The starting design was a 78-residue minibinder set against a Tli4 family T6SS immunity protein from an unclassified Neisseria. All structures and binding changes were computed for each variant, not measured.

Target sequence: MVSEKSALAKIFKITGYRTIRQGKLNINGMSGTEKLIKWQGNKYMLIWERDGGNPRIMMKFGADRAEGTKRSETEILAIWDTVLPTLKPVE

Starting binder sequence: MLEKIKGKKLMEFEYSDKDYVEVIEKDGVLYIITSKGNGKYLVLDPEILYKAFSNAEIILIDEKTGKRTSVRIPNEED

The binder's fifth strand, Ser54 to Ile61, paired through its backbone with target residues Arg56 to Gly62, while its fourth strand ran alongside target Thr86 to Val90. Between these strands, a helix and loop placed binder Ile48, Leu49, Ala52 and Phe53 against a largely hydrophobic surface around target Phe61, Ile79 and Val83. Every mutation was made in the binder, on the best sequence so far, called the working design.

## Design 1

The binder received phenylalanine in place of Leu42, leucine in place of Phe53 and valine in place of Asp78. Its predicted grip loosened, and it could not be placed reliably. Phe53 had nestled among target Leu46, Phe61, Ile76 and Ile79, a space that leucine may fill poorly, although the other mutations could also have contributed.

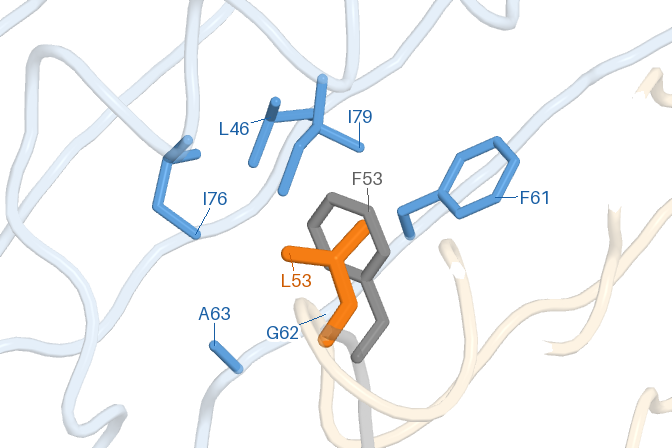
Leucine in place of Phe53 near target Leu46, Phe61 and Ile79, with the old side chain gray, the new one orange and target residues blue. Each close-up shows one of several predicted models, with close polar atoms joined by dashes; the text follows the consensus of the predictions, so the two can differ.

## Design 2

Against the working design, tyrosine in place of Leu42, tryptophan in place of Glu57 and tyrosine in place of Ile59 roughly tied on predicted binding and were not kept. Tyr42 rested against target Met30, Ile57 and Leu87 but lost the backbone hydrogen bonds of Leu42. Tyr59 reached target Lys60, whose salt bridge with Glu57 disappeared. Added packing may have offset lost polar bonds.

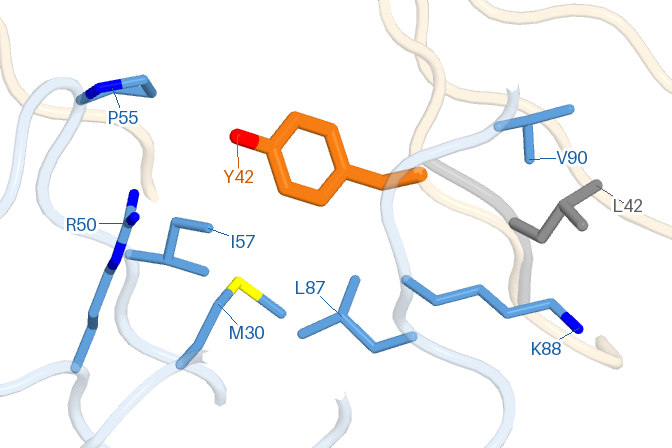
Tyrosine in place of Leu42, with target Met30, Ile57, Leu87 and Lys88.

## Design 3

Methionine in place of Leu42, leucine in place of Phe53 and arginine in place of Ile59 were assessed together; the computed verdict was strongly detrimental. No dependable binding arrangement emerged. Losing the Phe53 ring and putting a charge where Ile59 had met target Met58 were both plausible causes.

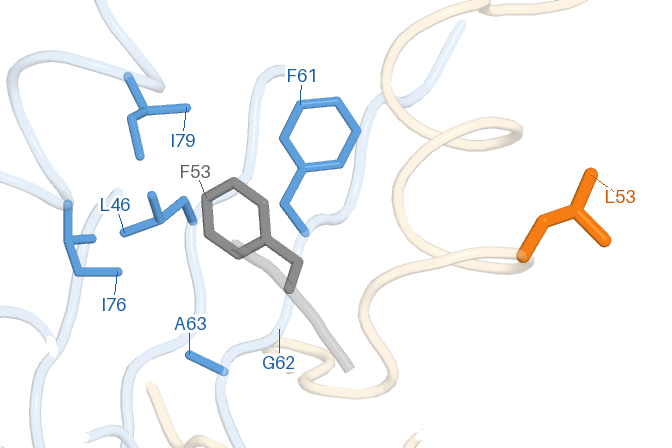
Leucine in place of Phe53, overlaid on the earlier design's pose, near target Leu46, Phe61 and Ile76.

## Design 4

In predicted binding, phenylalanine in place of Met11 and leucine in place of both Tyr50 and Ala52 made the binder inferior to the working design. Only Ala52 had consistently touched the target, at Arg71 and Ile79. The variant's placement was too uncertain for contacts to explain the loss.

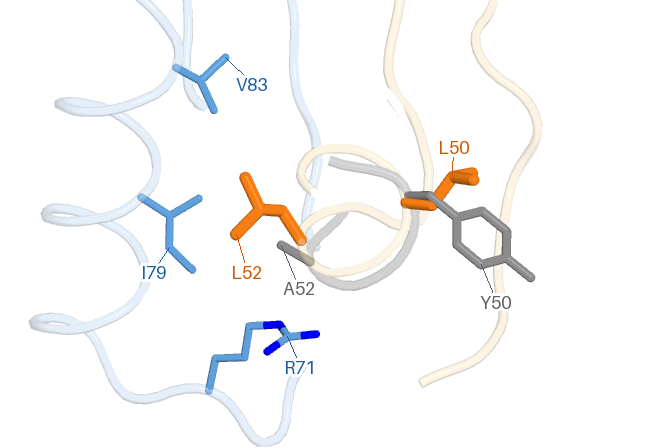
Leucine in place of Ala52 and Tyr50, with target Arg71, Ile79 and Val83.

## Design 5

The binder was altered by threonine in place of Leu42. Its predicted grip tightened, and this became the working design. Thr42 kept the backbone pairing with target Lys88 and now packed against target Leu87 instead of hydrogen bonding to it. Elsewhere, binder Glu77 lost its salt bridge to target Arg65. The contacts showed no obvious gain, but threonine, being branched close to the backbone, favors strands and may have steadied this one.

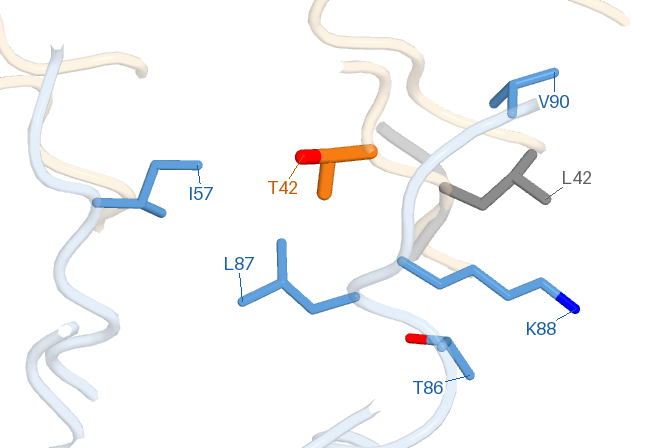
Threonine in place of Leu42, beside target Leu87, Lys88 and Val90.

## Design 6

Against the working design, leucine in place of Val43, asparagine in place of Leu44 and leucine in place of Glu76 won on predicted binding and were carried forward. Previously, Val43 had made a backbone hydrogen bond to target Thr86, while Leu44 lay against target Met59 and Thr86. Now Asn44 made that bond, and Leu43 settled among target Met59, Val83 and Leu87, perhaps covering this hydrophobic patch better. Binder position 76 had no stable contact before or after.

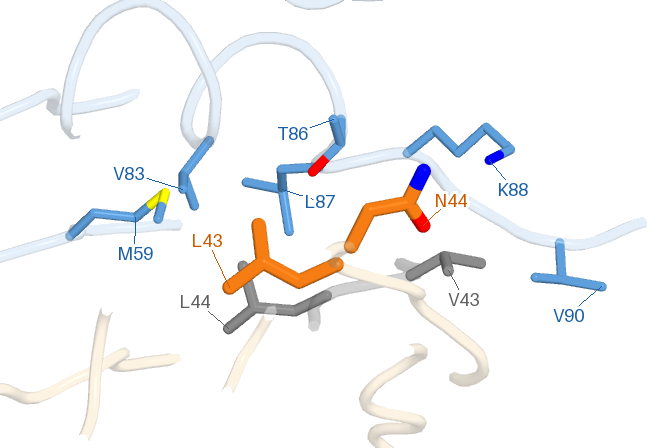
Leucine in place of Val43 and asparagine in place of Leu44, with target Met59, Val83, Thr86 and Leu87.

## Design 7

For lysine in place of Asp78, the computed verdict was inconsequential, and aspartate stayed. The charge reversal removed a salt bridge to target Arg71, suggesting that this pairing at the binder's tip contributed little.

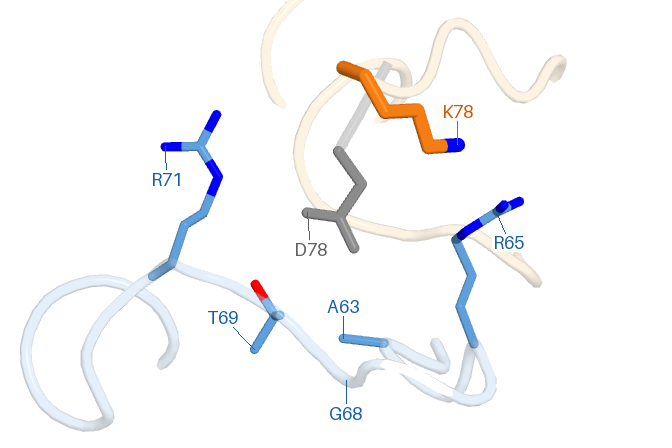
Lysine in place of Asp78, with target Arg65 and Arg71.

## Design 8

In modelled binding, leucine in place of Lys36, glutamate in place of Ile61 and isoleucine in place of Val71 made the binder superior, and all were retained. Leu36 grazed target Pro55, where lysine had made no lasting contact, and Ile71 stayed off the interface. Glu61 gave up packing with target Met58 but kept the backbone pairing with target Arg56. A negative charge near that arginine may have helped, although no salt bridge appeared at this stage.

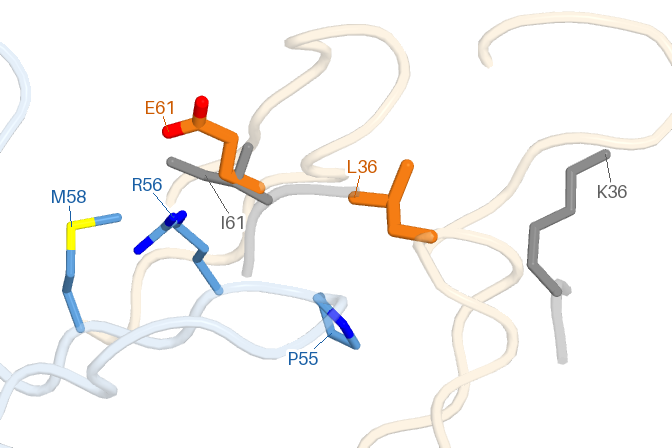
Glutamate in place of Ile61 and leucine in place of Lys36, near target Pro55, Arg56 and Met58.

## Design 9

The binder received phenylalanine in place of Leu43, leucine in place of Phe53 and proline in place of Ser54. Its predicted grip loosened greatly. Phe43 kept the same neighbors, whereas Leu53 touched target Phe61 and Ile76 but let go of target Leu46, Gly62 and Ala63. Proline, lacking both a backbone amide hydrogen and a hydroxyl, lost the serine's hydrogen bonds to target Gly62, Asp64 and Arg65, probably fraying this end of the strand pairing.

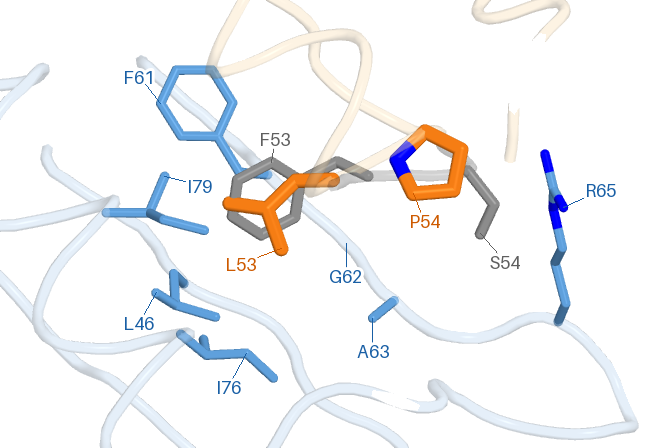
Leucine in place of Phe53 and proline in place of Ser54, with target Leu46, Phe61, Gly62 and Arg65.

## Design 10

Against the working design, phenylalanine in place of Leu43, valine in place of Asn44 and glutamate in place of Ile48 lost on predicted binding. Positions 43 and 44 kept their partners. Ile48 had leaned on target Ile79, but Glu48 only brushed target Ile79 and Val83, a nonpolar surface likely ill suited to a carboxylate.

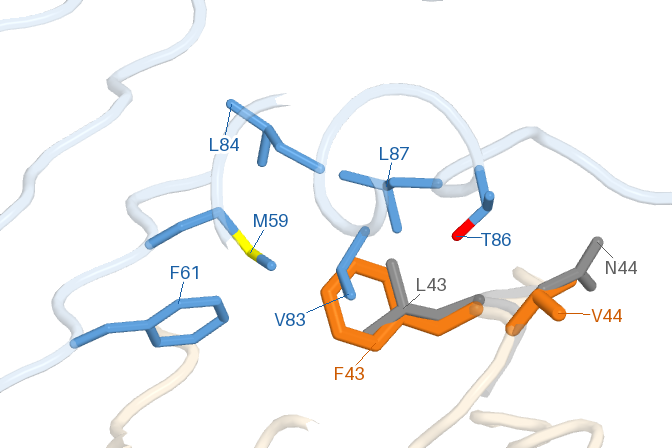
Phenylalanine in place of Leu43 and valine in place of Asn44, near target Met59, Val83 and Thr86.

## Design 11

Lysine in place of Leu36, phenylalanine in place of Leu43 and threonine in place of Ile59 were together predicted to be strongly detrimental. Lys36 lost the light contact with target Pro55, and binder Tyr41 lost a hydrogen bond to target Arg50. Phe43 and Thr59 preserved the earlier contacts, leaving the size of the drop unexplained.

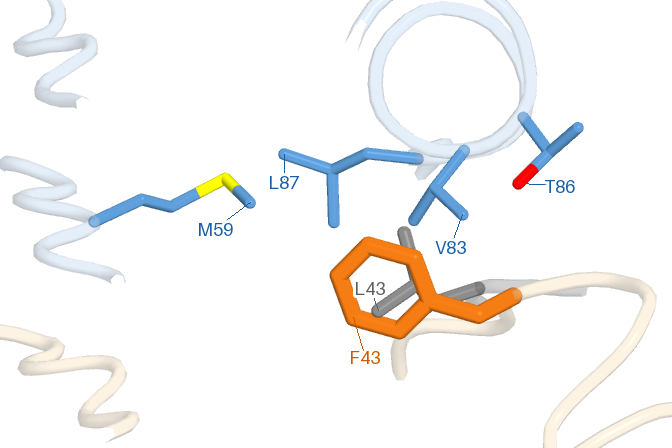
Phenylalanine in place of Leu43, among target Met59, Val83 and Leu87.

## Design 12

In expected binding, leucine in place of Asn44, phenylalanine in place of Leu49 and leucine in place of Ala52 left the binder far inferior to the working design. Leu44 still met target Thr86. Phe49 extended beyond target Phe61 and Val83 to target Ile79 and Trp80, and Leu52 also reached that isoleucine, while binder Ile48 lost hold of it. The extra bulk may have disturbed the seating of the helix.

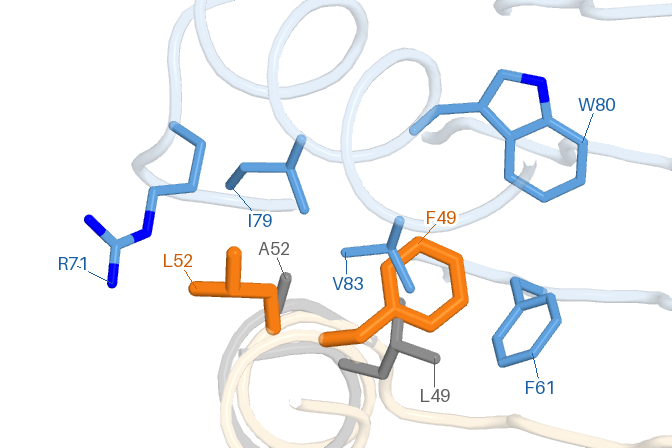
Phenylalanine in place of Leu49 and leucine in place of Ala52, with target Phe61, Arg71, Ile79 and Trp80.

## Design 13

The binder was given tryptophan in place of both Tyr41 and Ile58, and tyrosine in place of Ile59. Its predicted grip weakened sharply, and its position on the target became uncertain. Tyr41 had fitted among target Met30, Pro55, Ile57, Lys88 and Pro89 and hydrogen bonded to target Arg50, while the isoleucines had met target Met59 and Met58. Larger rings may not have fitted along these paired strands.

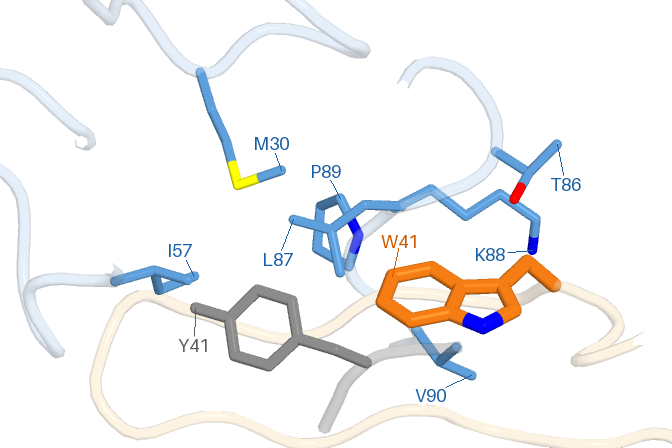
Tryptophan in place of Tyr41, overlaid on the earlier design's pose, near target Met30, Ile57 and Pro89.

## Design 14

Against the working design, phenylalanine in place of Leu43 and aspartate in place of both Asn55 and Glu61 fell behind on computed binding. Phe43 and Asp61 kept the previous partners. Asp55 gained a salt bridge to target Lys60 but exchanged a hydrogen bond with target Asp64 for a possibly repulsive pairing of negative charges. Binder Tyr41 also lost its bond to target Arg50.

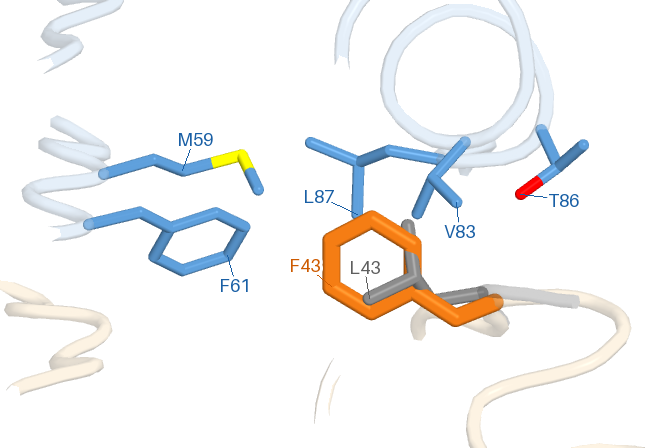
Phenylalanine in place of Leu43, with target Met59, Phe61, Val83 and Leu87.

## Design 15

Tyrosine in place of Leu49 was assessed alone; the predicted effect was detrimental. Leucine had rested on target Phe61 and Val83, whereas tyrosine left the phenylalanine and lay along target Ile79, Thr82 and Val83. Binder Ile48 lost contact with target Ile79, and binder Tyr41 its bond to target Arg50. The site appeared to prefer a smaller aliphatic side chain.

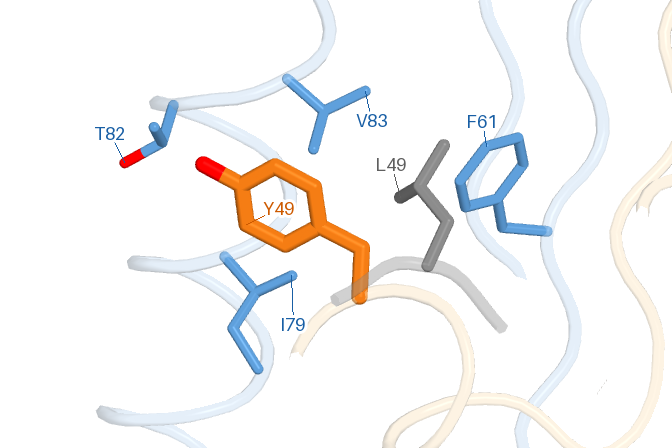
Tyrosine in place of Leu49, near target Phe61, Ile79, Thr82 and Val83.

## Design 16

In predicted binding, phenylalanine in place of Ala52, threonine in place of Ile59 and isoleucine in place of Pro74 made the binder superior, giving a new working design. Ala52 had touched only target Arg71, whereas Phe52 spanned target Arg71 and Ile79, and neighboring binder Phe53 regained target Ile76. Thr59 preserved the contacts with target Met58, and position 74 stayed off the interface. A ring can lie against both arginine and aliphatic groups, making Phe52 a plausible contributor, though it was not tested alone.

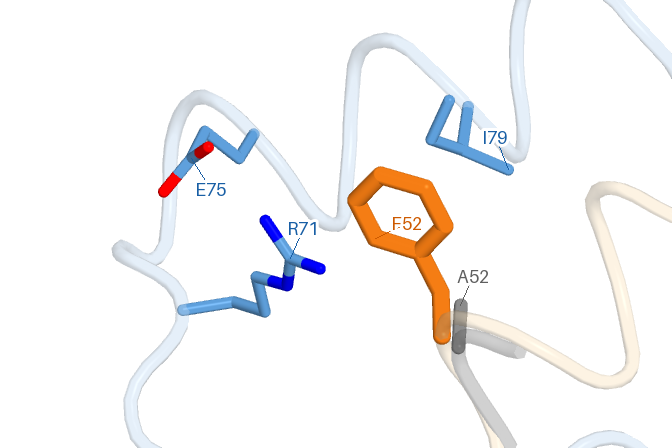
Phenylalanine in place of Ala52, beside target Arg71, Glu75 and Ile79.

## Design 17

The binder was altered by methionine in place of Thr34, leucine in place of Asn44 and tyrosine in place of Leu49. Its modelled grip loosened greatly. Met34 lost a marginal contact with target Pro55, and Leu44 stayed on target Thr86. Tyr49 retained target Phe61 and Val83 and added a hydrogen bond to target Thr86, but binder Leu43 parted from target Val83, suggesting crowding.

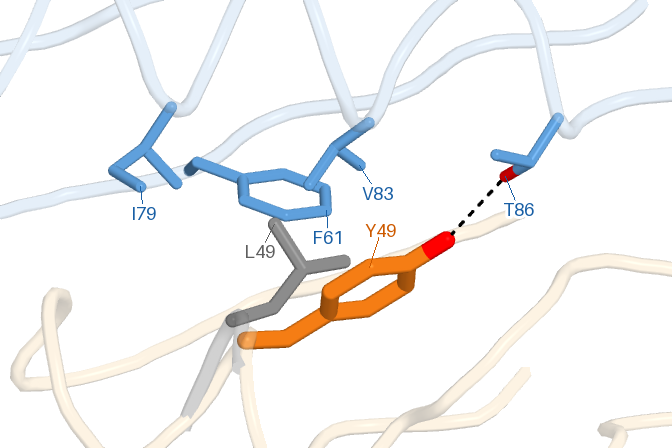
Tyrosine in place of Leu49, with target Phe61, Val83 and Thr86.

## Design 18

Against the working design, tyrosine in place of Lys51, asparagine in place of Leu60 and glutamate in place of Asp78 lost heavily on predicted binding, yielding no trustworthy complex. Lys51 had only skimmed target Arg71, and Asp78 had formed a salt bridge with target Arg65. Leu60 had covered target Pro55 and Ile57, so a polar amide there may have sacrificed useful hydrophobic packing.

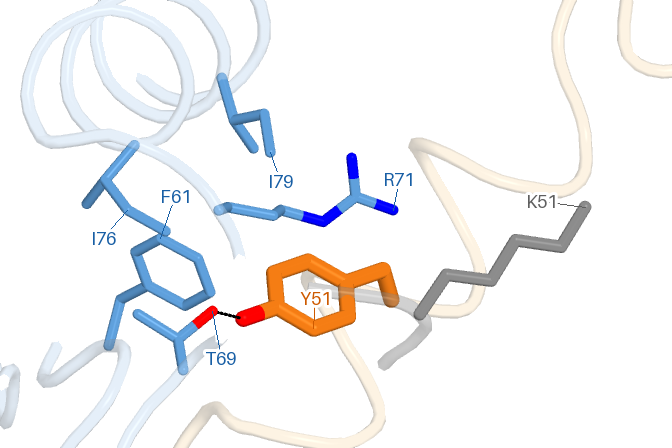
Tyrosine in place of Lys51, with target Thr69, Arg71 and Ile76.

## Design 19

For serine in place of Thr42, phenylalanine in place of Leu43 and valine in place of Ile48, the computed verdict was strongly detrimental. Ser42 kept the backbone pairing with target Lys88 but, lacking threonine's methyl group, no longer met target Val90. Phe43 and Val48 retained the earlier partners, so the contacts explained the loss only in part.

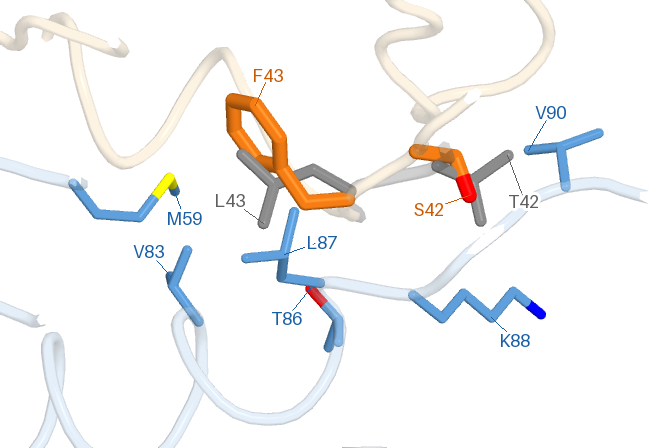
Phenylalanine in place of Leu43 and serine in place of Thr42, near target Met59, Leu87, Lys88 and Val90.

## Final design and target preferences

Design 16 was the best overall and was predicted to bind far better than the start, with a confidently modelled interface.

Final binder sequence: MLEKIKGKKLMEFEYSDKDYVEVIEKDGVLYIITSLGNGKYTLNDPEILYKFFSNAEITLEDEKTGKRTSIRIINLED

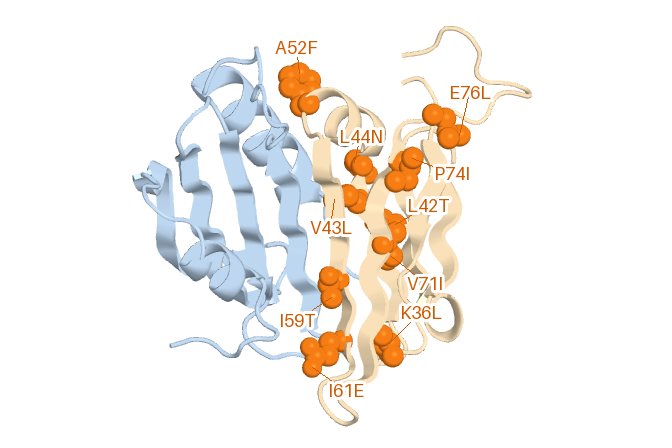
The whole final complex, with the target pale blue, the binder pale orange and side chains that differ from the start as orange spheres.

The predictions favored a binder that paired two strands with the target and packed hydrophobic side chains between them. On the binder's fourth strand, this meant Tyr41 near target Met30 and Ile57, a strand-forming threonine at 42, leucine at 43 against target Met59, Val83 and Leu87, and asparagine at 44 beside target Thr86. Of the retained mutations, only Thr42 was shown to help on its own.

In the binder's helix and loop, the favored set was aliphatic Ile48 and Leu49 with aromatic Phe52 and Phe53, covering target Phe61, Arg71, Ile79 and Val83. Along its fifth strand, Ser54 supplied hydrogen bonds, Ile58 and Leu60 supplied nonpolar packing, and Glu57 and Glu61 ended in salt bridges with target Lys60 and Arg56, respectively.

The predictions argued most directly against an aromatic ring at binder position 49. Every design with Phe43 or Leu53 also fared worse, as did those with Glu48, Pro54, Asp55, Asn60 or tryptophans at 41 and 58, although these always came with other mutations. Larger side chains that reached more of the target were no guarantee of better predicted binding, particularly when backbone pairing or a neighbor's packing was lost.